The target is an archaeal PqqD family protein: MFIPHRTDIQWEYFGPPGPHPDIEGVCGRRVRIIQEKNLSKFEKFISALMKAPTHVNRDLDDLNSLMWELMDGNRNFAEIVQLMDSTFHERMIPTTERSLASIDQLVKLGYVRIDPLVDENLSA

The starting nanobody, numbered sequentially along its chain: QVQLVESGGGLVQPGGSLRLSCAASGSISSFFLVGWYRQAPGEQRESVASMLLFSITNYADSVKGRFTISRDNAKNTVALQMNSLKPEDTAVYYCHAAGVAGPKDPQYWGQGTQVTVSS

Structure prediction before any mutation:
Amino acid sequence: MFIPHRTDIQWEYFGPPGPHPDIEGVCGRRVRIIQEKNLSKFEKFISALMKAPTHVNRDLDDLNSLMWELMDGNRNFAEIVQLMDSTFHERMIPTTERSLASIDQLVKLGYVRIDPLVDENLSA
Amino acid sequence: QVQLVESGGGLVQPGGSLRLSCAASGSISSFFLVGWYRQAPGEQRESVASMLLFSITNYADSVKGRFTISRDNAKNTVALQMNSLKPEDTAVYYCHAAGVAGPKDPQYWGQGTQVTVSS
């Protein structure tokens, strides 16, 4: 049993709300992750000269956006899978495999970390 | 139901290499954890190598840099490459997989394969 947890990377909501469970902090809107580009000094200079942004937006689809909202450290992977399945039904099949693959990618990108099954709020 | 069958064990001289393979009778792509454990006579079973999700590896300190775990979801296999083997690596090696299926995480163990490192 593991607890995926989004990191402190910048992100924002966009678009209208879609299907979602009635959970505090979950609104069903799509999520945009805002990541700083890993630019060289030359690339930063060219970006500034051309007024190009120093970040890249990664827009999550509705399935991954709900999963992102659910990964706030308050629930384990099994609970996330259950909520995804009950919200999207056949769109999430195979729910466990798709969720694992999505979380694996988010961990590789540094957006999500895996926390132990411990309530760190109680530890503080 | 998933059955795990290990292969690749045997007798090897110190400094040698073995590759263990674990074949699953069903899909392992829904398992969040796969790994290898070992047990020497009179000792407790210990974790040797594990893979969380599809890429996050952990190793016992005694095997770091010598052993490499891998998984192939398409072939439903988990492997352990063991290099620079030492007599202390002598044990029965077990394949392990844990999945998420409802309220409990089903776990599966292989029957084990003997690895003996002796001059």
């Amino acid at each position: 049993m593991f607890i995926p947890h989004r990191t402190d990377i910048q992100w924002e909501y966009f678009g209208p709300p879609g299907p979602h469970p009635d959970i505090e902090g979950v609104c069903g809107r799509r999520v945009r992750i805002i990541q700083e580009k890993n630019l060289s000094k030359f690339e930063k200079f060219i970006s500034a000269l051309m007024k190009a942004p120093t970040h890249v937006n990664r827009d999550l689809d509705d399935l991954n956006s709900l999963m992102w909202e659910l990964m706030d450290g308050n629930r384990n992977f099994a609970e996330i899978v259950q909520l995804m399945d009950s919200t999207f039904h056949e769109r999430m099949i195979p729910t466990t495999e798709r969720s694992l693959a999505s979380i694996d990618q988010l961990v590789k990108l540094g957006y999500v970390r895996i926390d132990p099954l411990v309530d760190e709020n109680l530890s503080a | 139901q998933v059955q795990l069958v290990e292969s690749g064990g045997g007798l090897v001289q110190p400094g040698g290499s073995l590759r263990l393979s674990c074949a699953a009778s069903g899909s392992i792509s829904s398992f969040f954890l796969v790994g290898w454990y070992r047990q020497a006579p009179g000792e407790q079973r210990e974790s040797v190598a594990s893979m969380l999700l599809f890429s996050i590896t952990n190793y016992a300190d005694s095997v770091k840099g010598r052993f490499t775990i891998s998984r192939d979801n398409a072939k439903n296999t988990v492997a352990l490459q063991m290099n620079s083997l030492k007599p202390e690596d002598t044990a029965v090696y077990y394949c392990h997989a844990a999945g998420v299926a409802g309220p409990k995480d089903p776990q599966y163990w292989g029957q084990g394969t003997q690895v003996t490192v002796s001059s």

All structures and binding outcomes here are computed predictions, with no experiments behind them.

## Mutant 1: F54P and V100P

The nanobody's Phe54, in CDR2, touches the target's Leu100 and Ala101 and hydrogen-bonds through its backbone to target Asp104. Its Val100, in CDR3, rests against target Phe77 and Ala78. Replacing both with proline is predicted to improve binding greatly, making this mutant the running best.

The pose shifts. Pro54 touches only target Asp104, while Pro100 adds target Val81, Thr96 and Leu100 to valine's contacts. The nanobody's Phe32 and Leu53 also reach target Phe77, although its Ser29 loses a hydrogen bond to target Glu97. Stiffer loops and fuller hydrophobic packing may explain the gain, but neither proline can be credited separately.

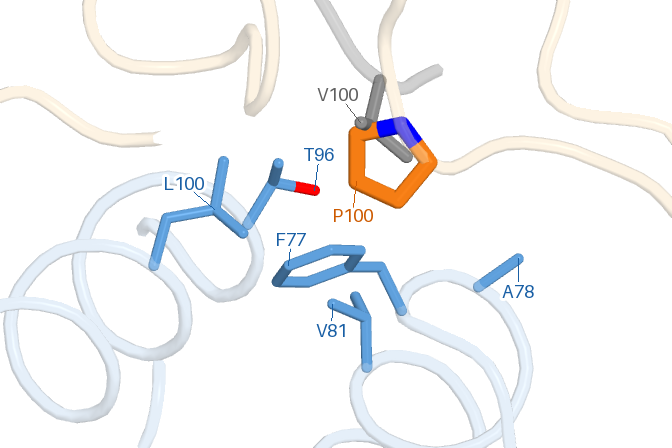
V100P, with the old side chain gray, the new one orange, and target residues including Phe77, Val81 and Leu100 blue. Dashes in these pictures mark polar contacts in a single prediction; the text follows the consensus of the predictions, so the two can differ.

## Mutant 2: L53P

Leu53 of CDR2 nestles among the target's Phe77, Leu100, Ile103 and Asp104. Proline here is strongly disfavored by the calculation, which finds no reliable pose. Its short ring probably cannot fill this largely hydrophobic site, and may distort the loop.

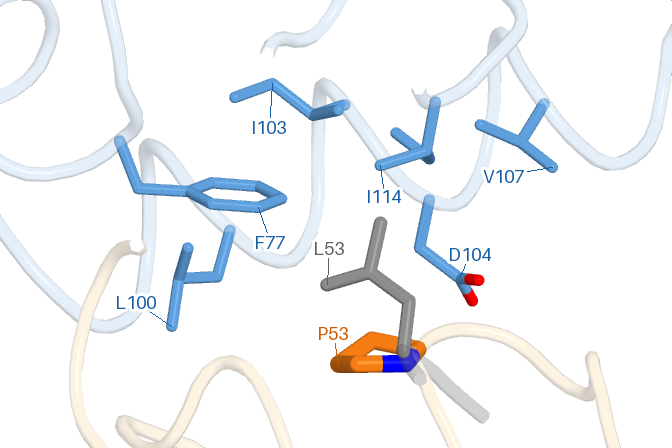
L53P, overlaid on the earlier pose, near target Phe77, Leu100 and Ile103.

## Mutant 3: S55Y and I56V

In CDR2, Ser55 hydrogen-bonds to target Asp104 through both side chain and backbone and touches target Lys108, while Ile56 lies against target Val107. The mutant is predicted to bind far more weakly, and its placement is uncertain. Tyrosine may be too large to reproduce serine's close polar fit, and valine offers less hydrophobic surface.

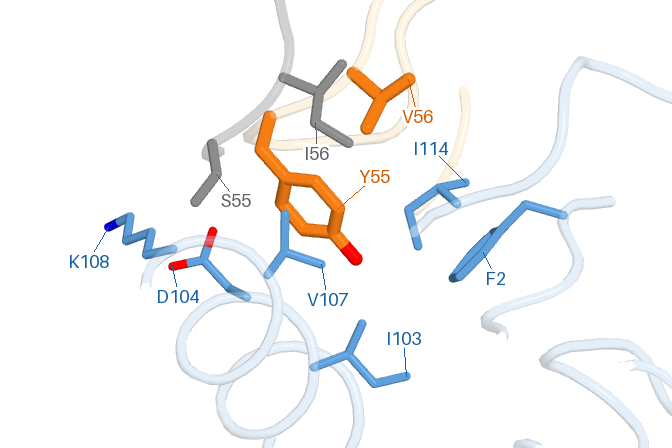
S55Y and I56V near target Asp104, Val107 and Lys108.

## Mutant 4: L52Y

The nanobody's Leu52, also in CDR2, contacts the target's Phe2 and Ile114. Tyrosine is predicted to impair binding severely. No dependable pose emerges, perhaps because a broad, rigid ring fits poorly where leucine sat.

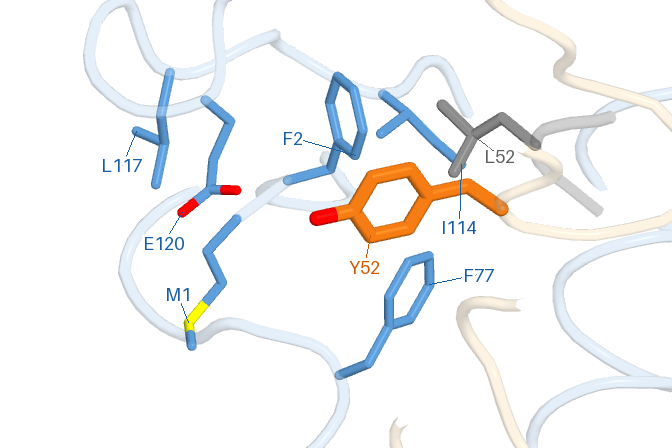
L52Y near target Phe2 and Ile114.

## Mutant 5: L52F

The same leucine, between target Phe2 and Ile114, now becomes phenylalanine, an aromatic without the hydroxyl. The calculation disfavors it by a wide margin.

Phe52 keeps both contacts and adds target Phe77, but neighboring Leu53 loses target Ile103. With both aromatics faring poorly, bulk is a likelier problem than polarity. A new contact can come at a neighbor's expense.

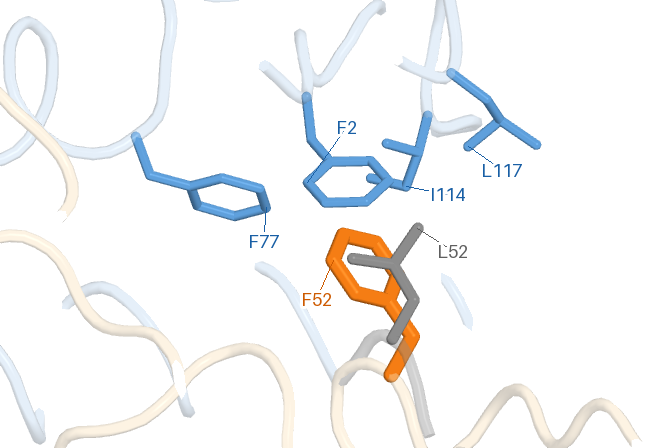
L52F near target Phe2, Phe77 and Ile114.

## Mutant 6: S27K, F32L and S55K

In CDR1, Ser27 grazes target Glu97 and Phe32 lies against target Phe77 and Leu100. Ser55 of CDR2 hydrogen-bonds to target Asp104. Together the mutations are predicted to diminish binding sharply, leaving the pose unresolved. Lysines near acidic residues look attractive, but charge pairing may not make up for losing an aromatic ring and serine's short-range bond.

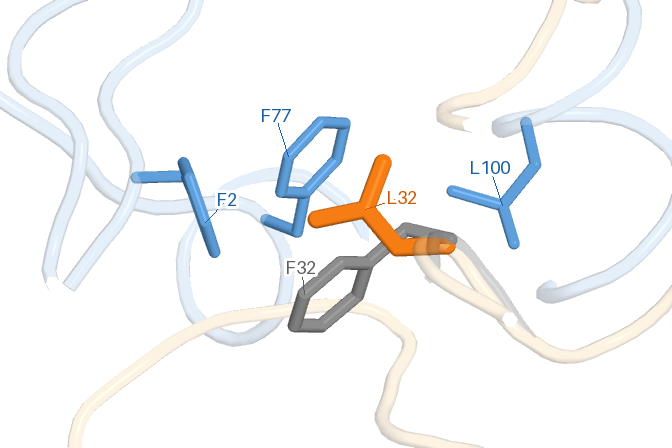
F32L, overlaid on the earlier pose, near target Phe2, Phe77 and Leu100.

## Mutant 7: F32L, L52M and S55A

These mutations alter the nanobody's Phe32, against target Phe77 and Leu100; its Leu52, against target Phe2 and Ile114; and its Ser55, bonded to target Asp104. Predicted binding is much weaker, with no trustworthy pose. Each change is fairly conservative, yet together they remove a ring, a branched shape and a hydroxyl, any of which could matter.

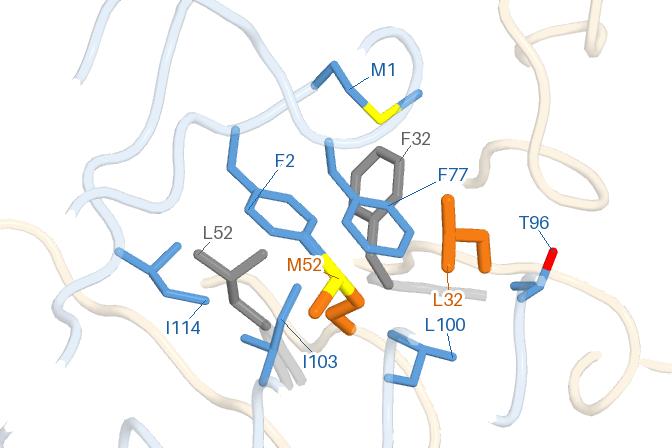
L52M and F32L near target Phe2, Phe77, Leu100 and Ile114.

## Mutant 8: S55D and I56V

The nanobody's Ser55, beside target Asp104 and Lys108, becomes aspartate, and its Ile56, on target Val107, becomes valine. The pair is heavily disfavored by the calculation and cannot be placed reliably. Aspartate could attract the target's Lys108 but would probably repel its Asp104. The valine, shared with mutant 3, may also contribute.

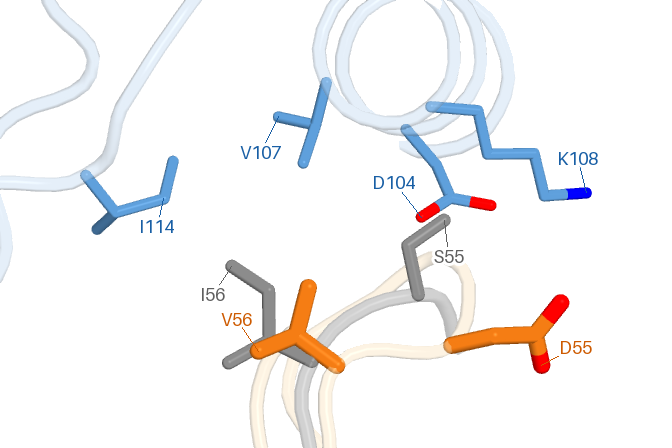
S55D and I56V, overlaid on the earlier pose, near target Asp104, Val107 and Lys108.

## Mutant 9: S27G, S29K and D105E

Ser27 and Ser29 of CDR1 brush target Glu97, with Ser29 also skimming target Leu100. Asp105 of CDR3 lightly touches target Asn76 and Ala78. The mutant is predicted to bind far more weakly, and its pose is uncertain. Losing such faint contacts does not explain the drop, though glycine might loosen CDR1 or lysine crowd it.

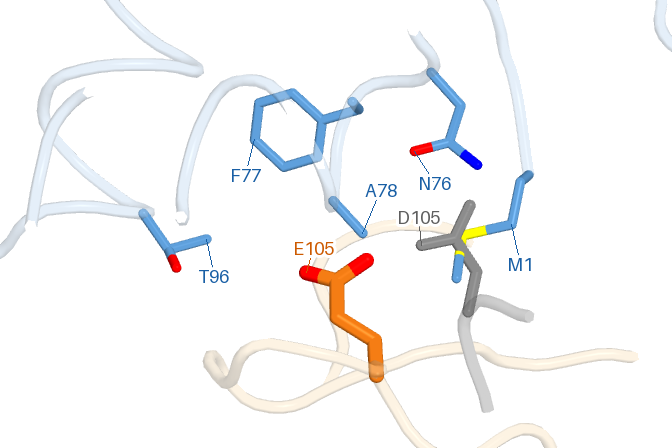
D105E near target Asn76, Phe77 and Ala78.

## Mutant 10: D105E

Here the nanobody's Asp105, at the fringe of target Asn76 and Ala78, is the only residue changed. Glutamate is predicted to boost binding, and it joins the two prolines in the running best.

Glu105 settles against both residues and hydrogen-bonds to the backbone of target Phe77 and Ala78. Its extra methylene probably brings the carboxylate within reach of the free amide groups at the start of a helix. This suggests that the CDR1 mutations caused mutant 9's decline: a useful mutation can be masked by its companions.

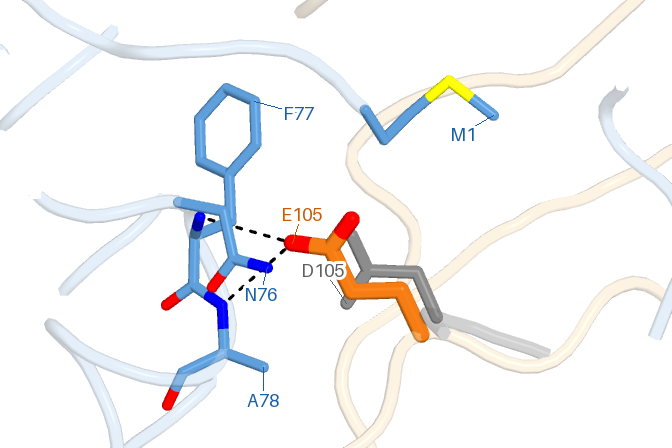
D105E near target Met1, Asn76, Phe77 and Ala78.

## Mutant 11: L33N

Leu33 of CDR1 makes only glancing contact with target Phe2. Asparagine is predicted to impair binding greatly, and no reliable pose is found. So marginal a contact hardly accounts for this. The leucine may instead support the nanobody's own loops, a role a polar side chain would fill poorly.

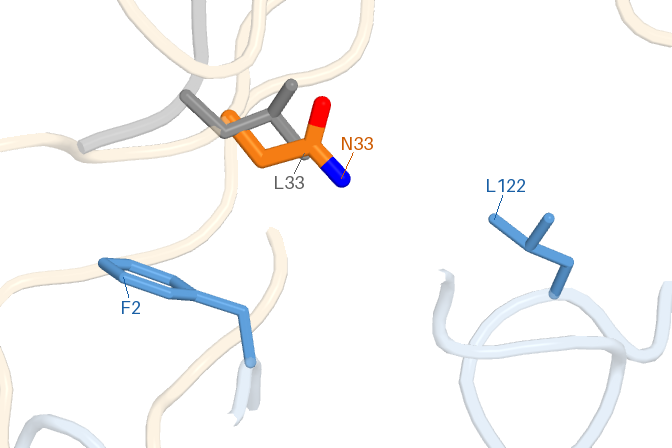
L33N near target Phe2 and Leu122.

## Mutant 12: L33N, P103R and K104G

The nanobody's Leu33 grazes target Phe2. In CDR3, Pro103 skims target Ala78 and Gln82, and Lys104 skims target Ala78. The calculation strongly disfavors the combination and leaves its placement in doubt. Because L33N alone produces a large drop, little can be concluded about the CDR3 pair.

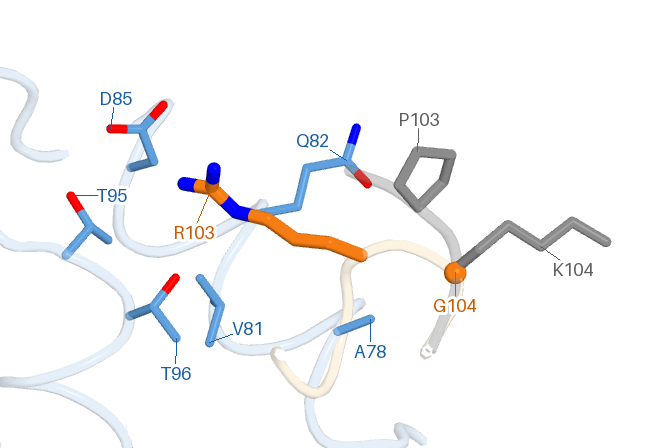
P103R and K104G, overlaid on the earlier pose, near target Ala78, Val81 and Gln82.

## Mutant 13: F31M, L33N and A101E

In CDR1, Phe31 brushes target Leu100 and Leu33 brushes target Phe2, while Ala101 of CDR3 has no lasting target contact. These mutations are predicted to diminish binding substantially.

Met31 stays marginal, and neither Asn33 nor Glu101 engages the target steadily. The nanobody gains contacts with target Met1 and Ile114, but its Leu53 loses target Phe77, Leu100 and Ile103. That loss of central packing could explain the result and would fit a supporting role for Leu33, although the other mutations may share responsibility.

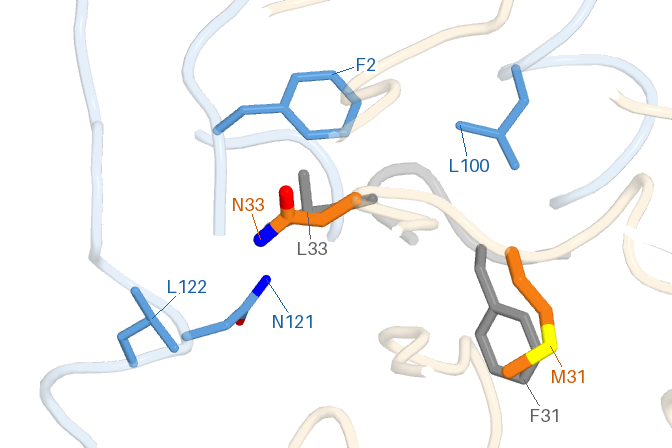
F31M and L33N near target Phe2 and Leu100.

## Mutant 14: S30H, L53I and Q107Y

The nanobody's Ser30 touches target Glu97, its Leu53 sits among target Phe77, Leu100, Ile103 and Asp104, and its Gln107, in CDR3, makes no persistent contact. The mutant is predicted to bind much more weakly, with no convincing pose. Isoleucine branches closer to the backbone and may fit leucine's site poorly, but the two added rings cannot be ruled out.

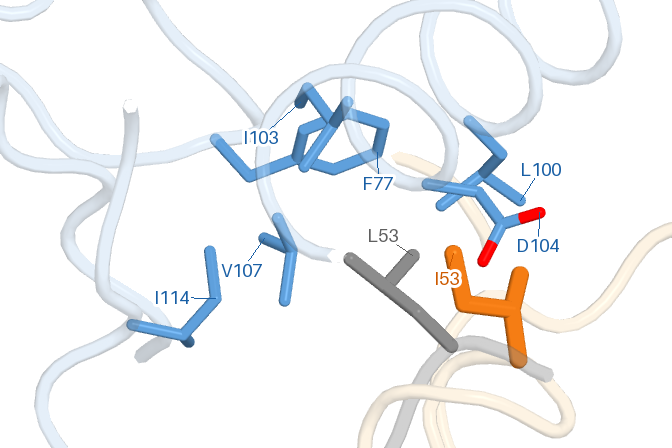
L53I near target Phe77, Leu100, Ile103 and Asp104.

## Mutant 15: V34L, P103R and K104G

Val34 of CDR1 has no stable target contact. The nanobody's Pro103 and Lys104 graze target Ala78, with Pro103 also near target Gln82. The trio is favored by the calculation and becomes the running best.

The contacts are essentially unchanged and do not explain the gain. Leu34 might improve internal packing, or Arg103 and Gly104 might let CDR3 settle differently, but no mutant separates these effects.

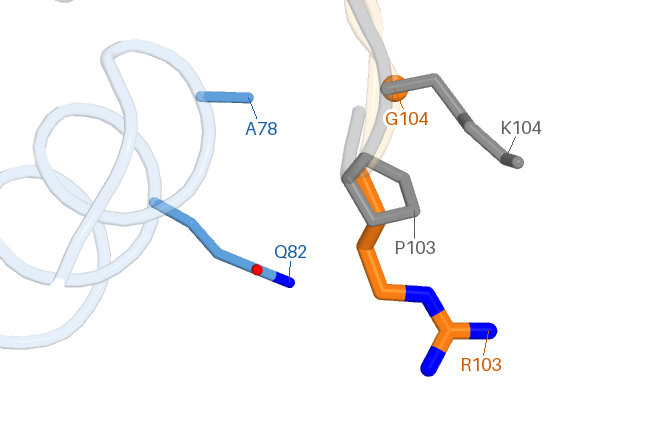
P103R and K104G near target Ala78 and Gln82.

## What the predictions favor

The best design overall carries V34L, F54P, V100P, P103R, K104G and D105E. It has a confidently modelled interface and is predicted to bind far more tightly than the starting nanobody.

Its sequence is: QVQLVESGGGLVQPGGSLRLSCAASGSISSFFLLGWYRQAPGEQRESVASMLLPSITNYADSVKGRFTISRDNAKNTVALQMNSLKPEDTAVYYCHAAGPAGRGEPQYWGQGTQVTVSS

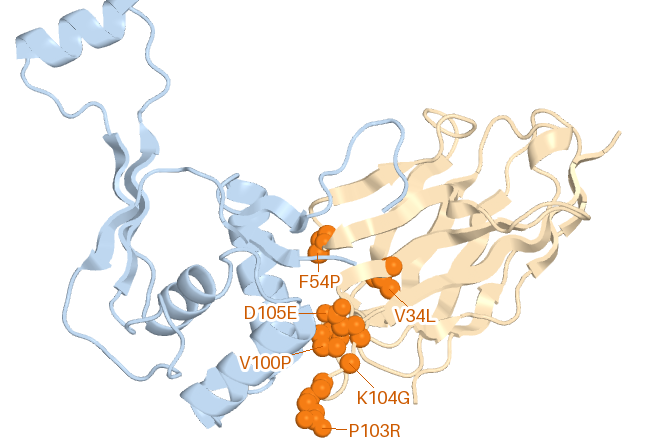
The final complex, with the target pale blue, the nanobody pale orange, and side chains that differ from the start as orange spheres.

The predictions favor closely fitted hydrophobic side chains over the target's Phe2, Phe77, Leu100, Ile103 and Ile114, supplied by the nanobody's Phe32, Leu52 and Leu53. Its Ile56 covers target Val107. Prolines at nanobody positions 54 and 100 are favored as a pair, meeting target Asp104 and the patch around target Phe77, Ala78 and Thr96, respectively.

Among the nanobody's polar residues, the calculations favor Glu105, long enough to reach the backbone of target Phe77 and Ala78. They also support keeping the small Ser55 bonded to target Asp104, and Ser29 and Ser30 beside target Glu97, although these serines are only ever changed alongside other residues.

The clearest changes to avoid in the nanobody are aromatics at position 52, proline at 53 and asparagine at 33, each predicted to impair binding greatly on its own.